User: The target is eukaryotic translation initiation factor 3 subunit K-like, from Teleopsis dalmanni, and the binder is a 122-residue nanobody.

Target sequence: MAKLEVFKAKTTAVANIKDIINSIEKYNPANKAALEEYVQSQSADESYDLEAYLSLLQLYKFYPKMVNNDISYMILLKCLSQIQRADFSIAKALLLPQQLNDLTVKVIFHMSEYLESADFPAFWKLAYEIPAMFVNVKGFFDAIRRHICVLVGLTFKKINKSTLNLLLGNIDDAELIIWIKKNNWKLVDNMVEMNAATQNENEVVLNDIGLDDVITLLTHIE

Starting nanobody: QVQLVESGGGSVQPGGSLRLSCVVSGYSIRKYAHGWFRQVPGKGLEWVSGILDNVGLTYYADSVKGRFTISQDNAKNTVYLQMNSLKPEDTAMYYCAAGRILSNSADEYDYWGKGTQVTVSS

Computed backbone of the complex, before any changes:
């Protein structure tokens, strides 16, 4: 009975959240706690709702004394996990000066700079020094690894297994093999070979990723 | 068990310099971020500087940027705050703190020293 009532309450709260963000009620500060709880729930189950995140950041912008730093960190990390989207840049533009001065926010910005420049070894070194930051954002590291695999598959014909693992954050061998399999790549001796279909996409993606991103990635492979 | 011991405080005239030391024990200095906070009697804690040494990140409050330098010596288990061009408004009790996240919020720090007094006056 209690679990069913909690489930029904959650379902009702989610529907209420959609009504809030689709109306002028998204500007009502009485909805702060409901929106914050929704963000926490999405961070815990890997769901994503940019419109809700931006509504809450805009609410903080109208009511600066209501800023919740932990929720703001969650929103920034959720947006950062979608590296290929503009979401992080949009969220960043909505932050108040007091949030921009927050040291944890500055560290998140530093991580975003590493990811944008494809300096993945530096990203992992920083991220592994602050593991508590990611505890409440389920699937963040896997989202980053998915992005890295897309980039690697579009950039290289083949890559050394140890170099690939450096880019993926030095995961154990069993996990590394799972990622290789997910991407339909071949492991031959110590070399990982990319799919021929991936190479045909390199020309198109080079225009989208930019030459600077490819050059940056190549300079970190030794 | 866990201990942070500040030293190097004292009295100095405006424009002078002091170097604060924070000797840590009971944990691996490499696994923590460290910060310096200060407090004027009757006021709240003010964040001064923070360091995450393993990745080379240092940060400073605007009021001390360019005058103070935080550093860490892992072999000596010591965090330093070099304070140059001291001003009367730098007069405060200075605390060393250790936490798992680099932050300018005192609430994010798990371990604290007892403090060392810095007085800047003519």
């Amino acid at each position: 009975m209690a679990k069913l009532e909690v489930f029904k309450a959650k379902t009702t709260a989610v529907a209420n959240i959609k009504d809030i963000i689709n109306s002028i009620e998204k500007y009502n500060p009485a909805n702060k706690a409901a929106l914050e709880e929704y963000v926490q729930s999405q961070s815990a189950d890997e769901s994503y709702d940019l419109e809700a995140y931006l509504s809450l950041l805009q609410l903080y912008k109208f009511y600066p004394k209501m800023v919740n730093n932990d929720i703001s960190y969650m929103i920034l990390l959720k947006c950062l996990s979608q590296i290929q989207r503009a979401d992080f840049s949009i969220a960043k533009a909505l932050l108040l000066p007091q949030q921009l001065n927050d040291l944890t926010v500055k560290v998140i910005f530093h991580m975003s700079e590493y990811l944008e420049s494809a300096d993945f070894p530096a990203f992992w070194k920083l991220a592994y020094e602050i593991p508590a930051m990611f505890v409440n954002v389920k699937g963040f590291f896997d989202a980053i690894r998915r992005h890295i695999c897309v980039l690697v598959g579009l950039t290289f014909k083949k890559i050394n297994k140890s170099t690939l693992n450096l880019l993926l954050g030095n995961i154990d061998d069993a996990e590394l093999i799972i990622w290789i399999k997910k991407n339909n790549w071949k492991l031959v001796d110590n070399m990982v070979e990319m799919n021929a279909a991936t190479q045909n996409e390199n020309e198109v993606v080079l225009n989208d990723i930019g030459l600077d991103d490819v050059i940056t990635l190549l300079t970190h492979i030794e | 068990q866990v201990q942070l011991v500040e030293s190097g405080g004292g009295s100095v005239q405006p424009g002078g310099s002091l170097r604060l030391s924070c000797v840590v024990s009971g944990y691996s200095i490499r696994k923590y971020a460290h910060g310096w906070f200060r407090q004027v009697p009757g006021k709240g804690l003010e964040w001064v500087s923070g360091i995450l040494d393993n990745v080379g990140l240092t940060y400073y409050a605007d009021s001390v940027k360019g005058r103070f330098t935080i550093s860490q010596d892992n072999a000596k288990n010591t965090v330093y705050l070099q304070m140059n061009s001291l001003k009367p408004e730098d007069t405060a009790m200075y605390y060393c703190a250790a936490g798992r996240i680099l932050s300018n919020s005192a609430d994010e720090y798990d371990y604290w020293g007892k403090g060392t007094q810095v007085t800047v006056s003519s």

Where does the nanobody sit?

Advisor: It is modelled against a mostly helical surface that mixes hydrophobic target residues, such as L103 and L126, with polar or charged ones, including N101, K106, H110, K125 and E129. The binder reaches them through CDR2 and CDR3, while its framework residue W47 rests against L103. Numbering runs sequentially along each chain, with no antibody scheme. All structures and binding effects here are computed, and none is measured in a laboratory.

User: What's the binding outcome of N104→L in the binder's CDR3?

Advisor: A large predicted reduction from the starting design. Binder N104 lies against target L103 and hydrogen-bonds to the backbone of target N101 and L103. With leucine, the complex has no reliably predicted arrangement. A leucine side chain cannot form hydrogen bonds, so the asparagine amide probably helps anchor this loop. The start remains the running best.

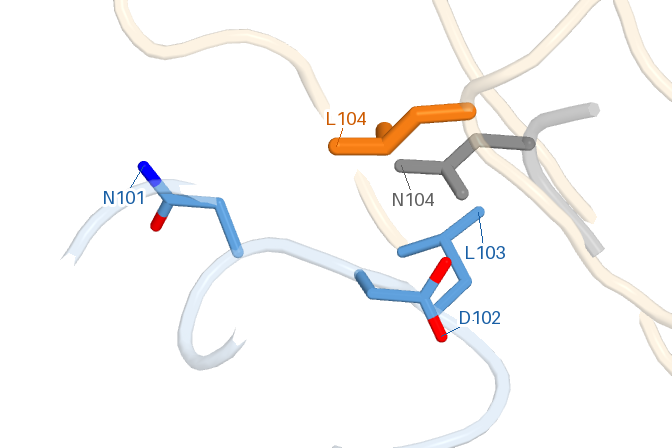
N104→L is shown with the old side chain in gray, the new one in orange, and target N101, D102 and L103 in blue. Throughout, dashed lines are the polar contacts of just the one model drawn; only those that persist from model to model count as bonds in the text.

User: Is the Y59→N variant worse at binding than the running best?

Advisor: Yes, it is predicted to be far worse. In CDR2, Y59 leans on target L103 and K106, whereas the asparagine design cannot be placed on the target with confidence. A broad aromatic ring can cover both a leucine and the hydrocarbon stem of a lysine, and a short amide is probably unable to do so. Tyrosine stays.

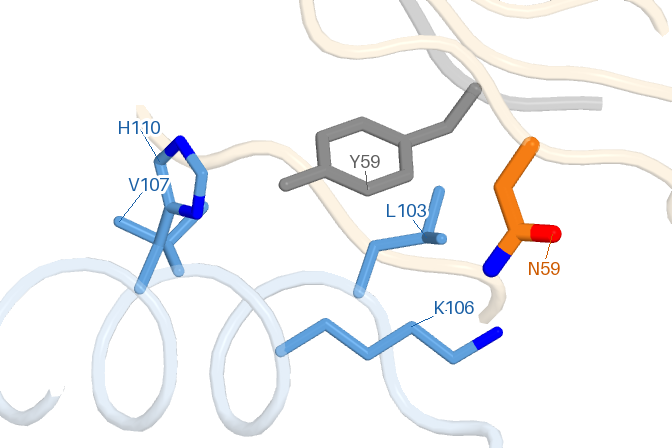
Y59→N is shown beside target L103, K106, V107 and H110.

User: How does L57→G alter the way the binder recognises the target?

Advisor: Predicted recognition worsens sharply. This CDR2 leucine sits against target H110 and L126, and no trustworthy binding geometry emerges with glycine. Removing the side chain likely empties a hydrophobic part of the interface and may loosen the backbone too. The swap is dropped.

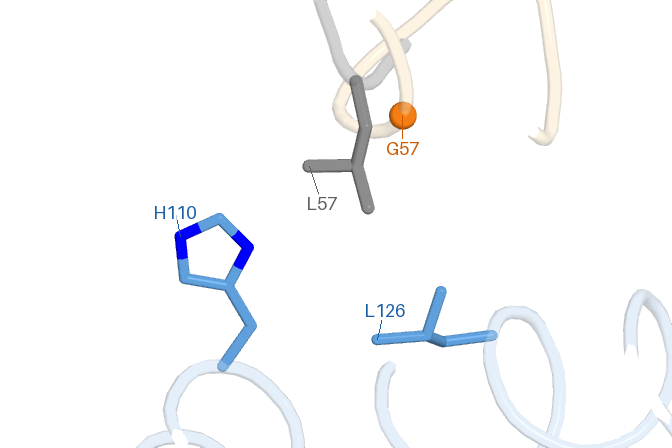
L57→G appears with target H110 and L126.

User: Is it true that T58→I would leave binding to the target unaffected?

Advisor: No, binding is expected to rise. Neither threonine nor isoleucine at this CDR2 position keeps a consistent contact with the target, so the contacts don't explain the gain. Both branch close to the backbone, and the more hydrophobic isoleucine might settle better within the nanobody itself. This design becomes the running best.

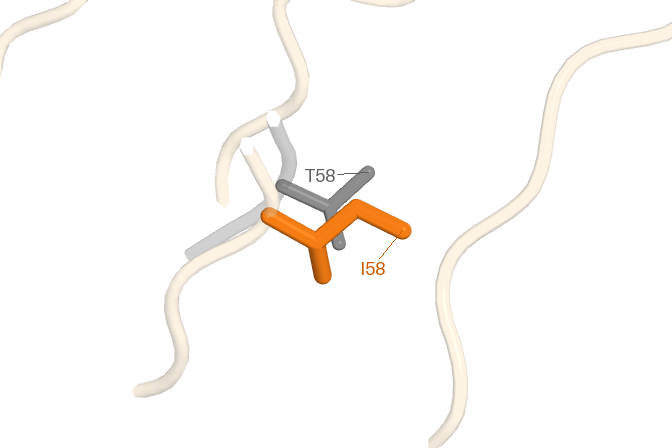
T58→I is shown with no target residue close enough to draw.

User: Good or bad for binding: R100→P?

Advisor: Good, according to the prediction. R100 in CDR3 has no lasting hold on the target, but proline rests against target A132, and the neighbouring binder residue I101 now meets target I130. Proline's compact, nonpolar ring suits an alanine surface, and its restricted backbone may help position the loop. The swap joins T58→I in the running best.

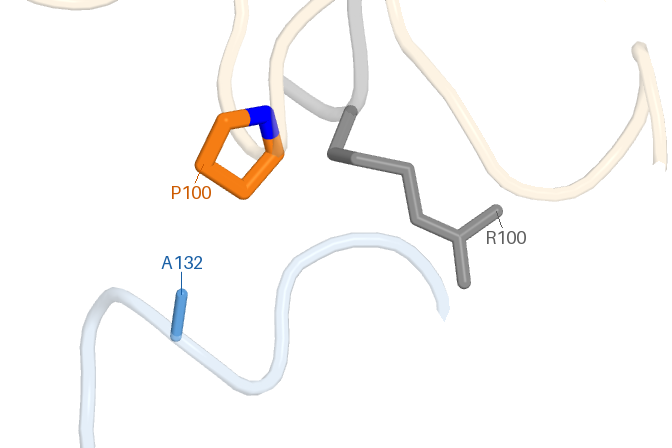
R100→P is shown next to target A132.

User: Which direction does binding move with L57→I?

Advisor: Nowhere; predicted binding stays about flat. In the running best, binder L57 touches target H110, while isoleucine reaches both H110 and L126. Elsewhere, binder Y59 gains a hydrogen bond to H110, binder I101 meets target T104, and binder L102 forms a backbone-to-backbone hydrogen bond with T104. These additions bring no clear benefit. Taken with the glycine result, this suggests that hydrophobic bulk matters more here than exact branching. Leucine is retained.

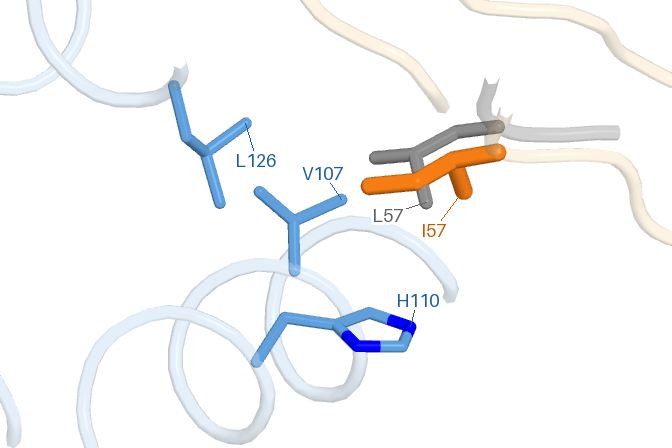
L57→I appears alongside target V107, H110 and L126.

User: What's the binding outcome of K31→R?

Advisor: No meaningful shift is predicted. Neither side chain at this CDR1 position engages the target consistently, and both are positively charged, so the target probably sees little difference. The running best keeps K31.

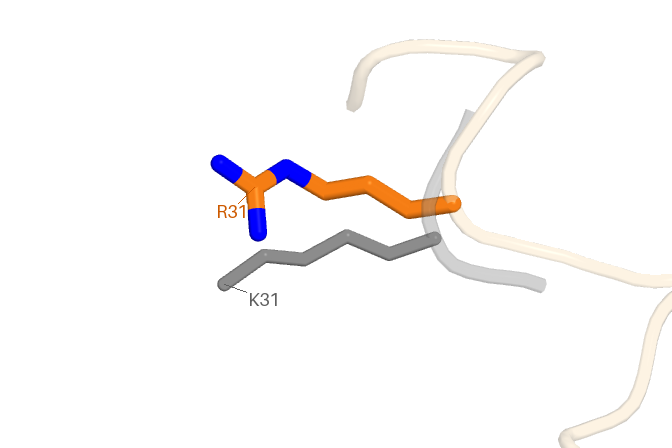
K31→R is shown without target residues, as none lies near enough.

User: Is the A33→P variant worse at binding than the running best?

Advisor: No, it's predicted to be better. A33 in CDR1 makes no persistent target contact, and proline only grazes target I130. Other contacts appear, however: binder L52 settles against target E129, binder Y59 hydrogen-bonds to target H110, and binder I101 meets target M133. Proline may therefore act indirectly, by shaping how the neighbouring loops present their side chains. It is carried forward with I58 and P100.

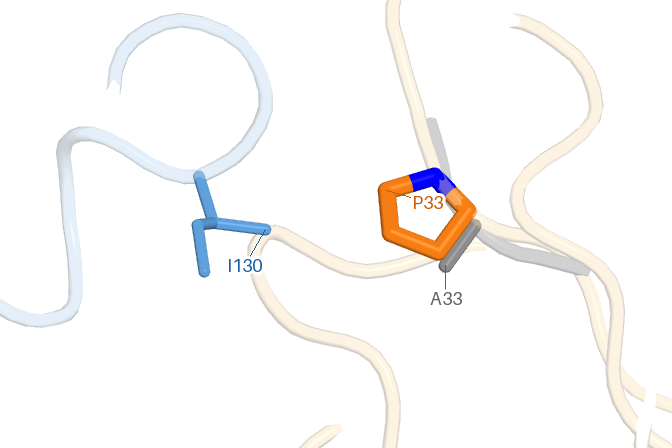
A33→P is shown near target I130.

User: How does L102→E alter the way the binder recognises the target?

Advisor: Recognition is computed to worsen greatly. L102 in CDR3 nestles against target L103 and V107, with a backbone hydrogen bond to target T104. Glutamate keeps that bond and the L103 contact but loses V107, and binder L52 no longer rests on target E129. The likely problem is a charged group among hydrophobic side chains, where it gives up water without finding a compensating charge. Leucine stays.

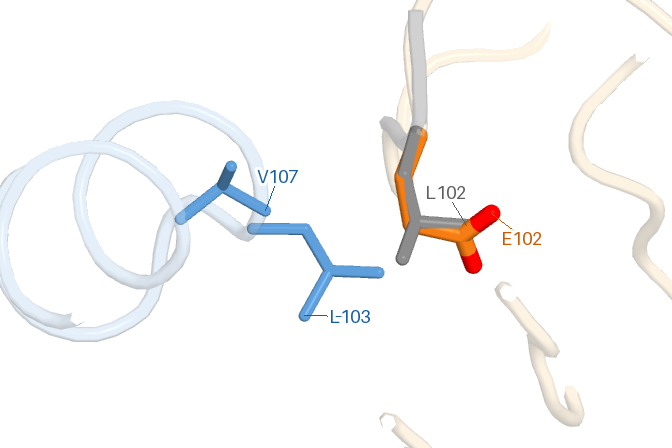
L102→E appears with target L103 and V107.

User: Is it true that N54→G would leave binding to the target unaffected?

Advisor: Yes, essentially unaffected in the prediction. N54 in CDR2 lies against target E129 and hydrogen-bonds to it, while glycine merely brushes target K125 and E129. Meanwhile, binder I101 gains contact with target T104, and binder L102 makes a backbone-to-backbone hydrogen bond with it. Those gains may offset the loss, or the bond to E129 may be worth little in competition with water. The running best keeps N54.

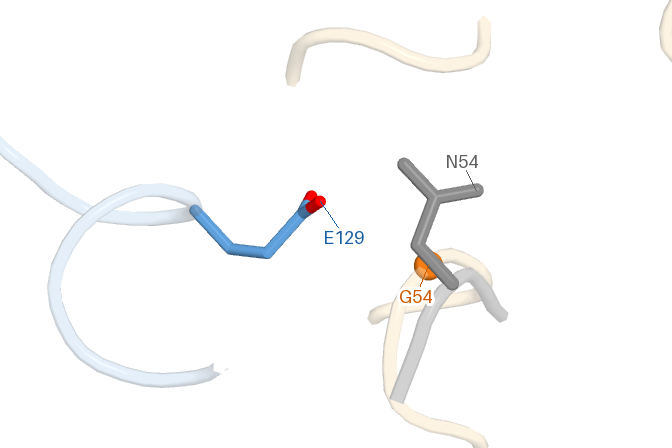
N54→G is shown beside target E129.

User: Good or bad for binding: Y59→H?

Advisor: Bad, as modelled. In the running best, the tyrosine covers target L103 and K106 and hydrogen-bonds to target H110. Histidine holds on to L103 alone. Its smaller ring apparently lacks the reach to span this patch, which also fits the result for the shorter asparagine. The swap is not kept.

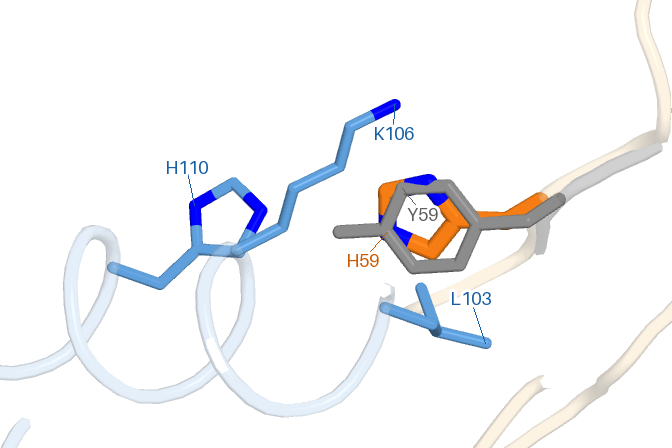
Y59→H appears among target L103, K106 and H110.

User: Which direction does binding move with L52→N?

Advisor: Steeply downward, by the prediction. L52 in CDR2 presses against target E129, which asparagine hardly reaches. Binder V55 picks up contact with E129, but binder Y59 loses its hydrogen bond to target H110, and binder P100 and I101 part from target A132 and M133, respectively. Such widespread losses suggest that leucine's nonpolar bulk supports the fit of both CDR2 and CDR3. L52 is retained.

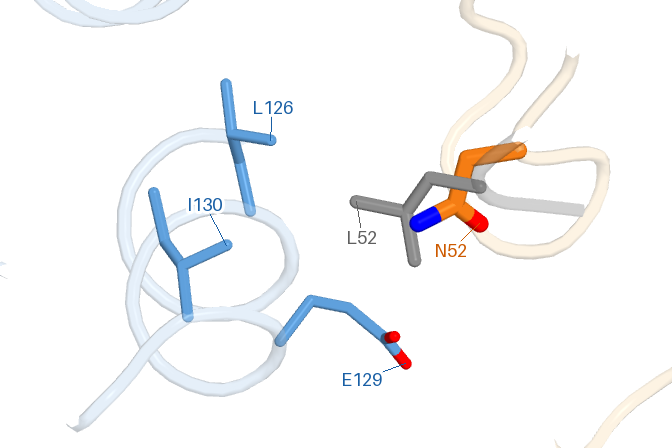
L52→N is shown with target L126, E129 and I130.

User: What's the binding outcome of E108→K?

Advisor: A predicted improvement. E108 in CDR3 puts a negative charge close to target D70, which is also negative. Lysine forms a salt bridge with that aspartate instead, so the gain plausibly comes from turning repulsion into attraction. K108 joins P33, I58 and P100 in the running best.

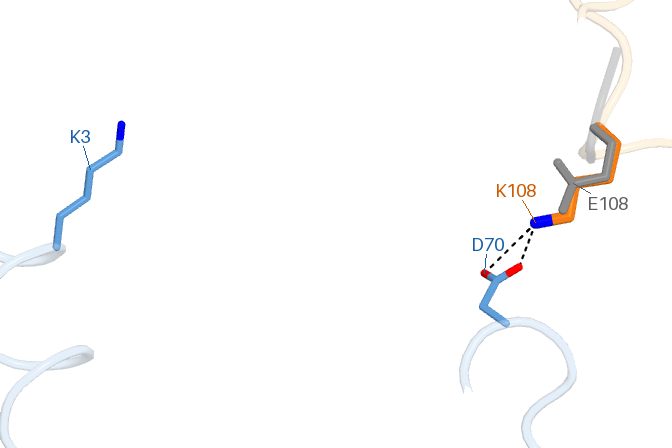
E108→K appears near target K3 and D70.

User: Is the R30→N variant worse at binding than the running best?

Advisor: No, their predicted binding is comparable. Arginine and asparagine at this CDR1 position both make only glancing contact with target E129. A backbone-to-backbone hydrogen bond appears between binder L102 and target T104, without a clear benefit. Position 30 seems too peripheral for its charge to matter much, and R30 stays.

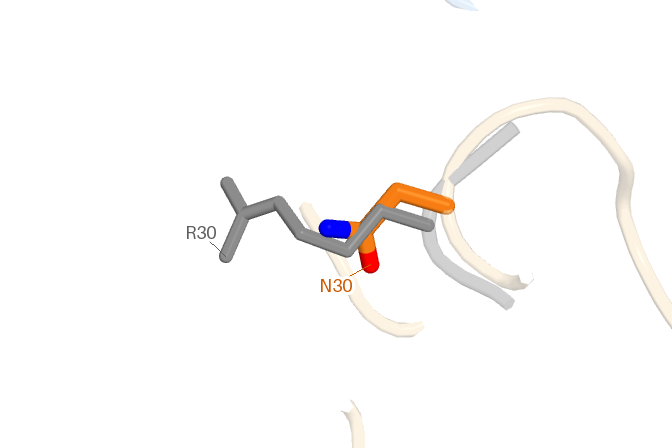
R30→N is shown with no target residue within drawing range.

User: Which design is best overall?

Advisor: The one combining A33→P, T58→I, R100→P and E108→K. It is predicted to bind far better than the start, and its interface is modelled with confidence.

Final nanobody: QVQLVESGGGSVQPGGSLRLSCVVSGYSIRKYPHGWFRQVPGKGLEWVSGILDNVGLIYYADSVKGRFTISQDNAKNTVYLQMNSLKPEDTAMYYCAAGPILSNSADKYDYWGKGTQVTVSS

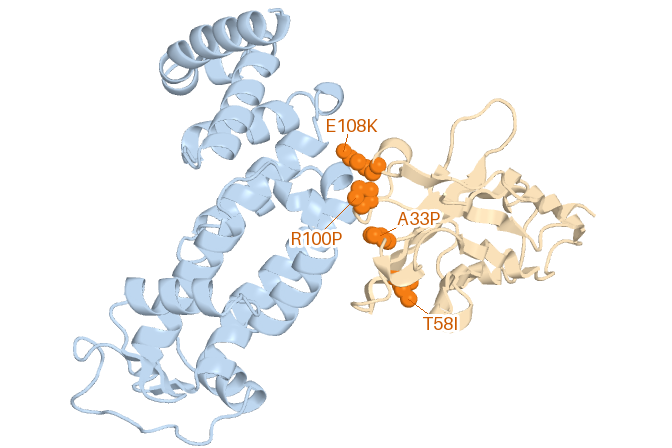
The whole final complex shows the target in pale blue and the binder in pale orange, with the side chains from A33→P, T58→I, R100→P and E108→K as orange spheres.

User: What does this target want from a binder?

Advisor: The predictions favor hydrophobic cover for its helices, backed by well-placed polar groups. In the binder's CDR2, that means leucine at 52 against target E129, leucine or isoleucine at 57 by target H110 and L126, and tyrosine at 59 spanning target L103, K106 and H110. In CDR3, they favor proline at 100 beside target A132, leucine at 102 on target L103 and V107, asparagine at 104 to bond with the target backbone, and a positive side chain at 108 facing target D70. Proline at 33 and isoleucine at 58 also help, perhaps indirectly. Binder W47, V55 and I101 contact the target too, though no swap tests them, while positions 30, 31 and 54 tolerate the swaps tried.

The predictions disfavor smaller polar residues at binder positions 52 and 59, removing the side chain at 57, negative charge at 102 or 108, and trading the amide at 104 for a purely hydrophobic side chain.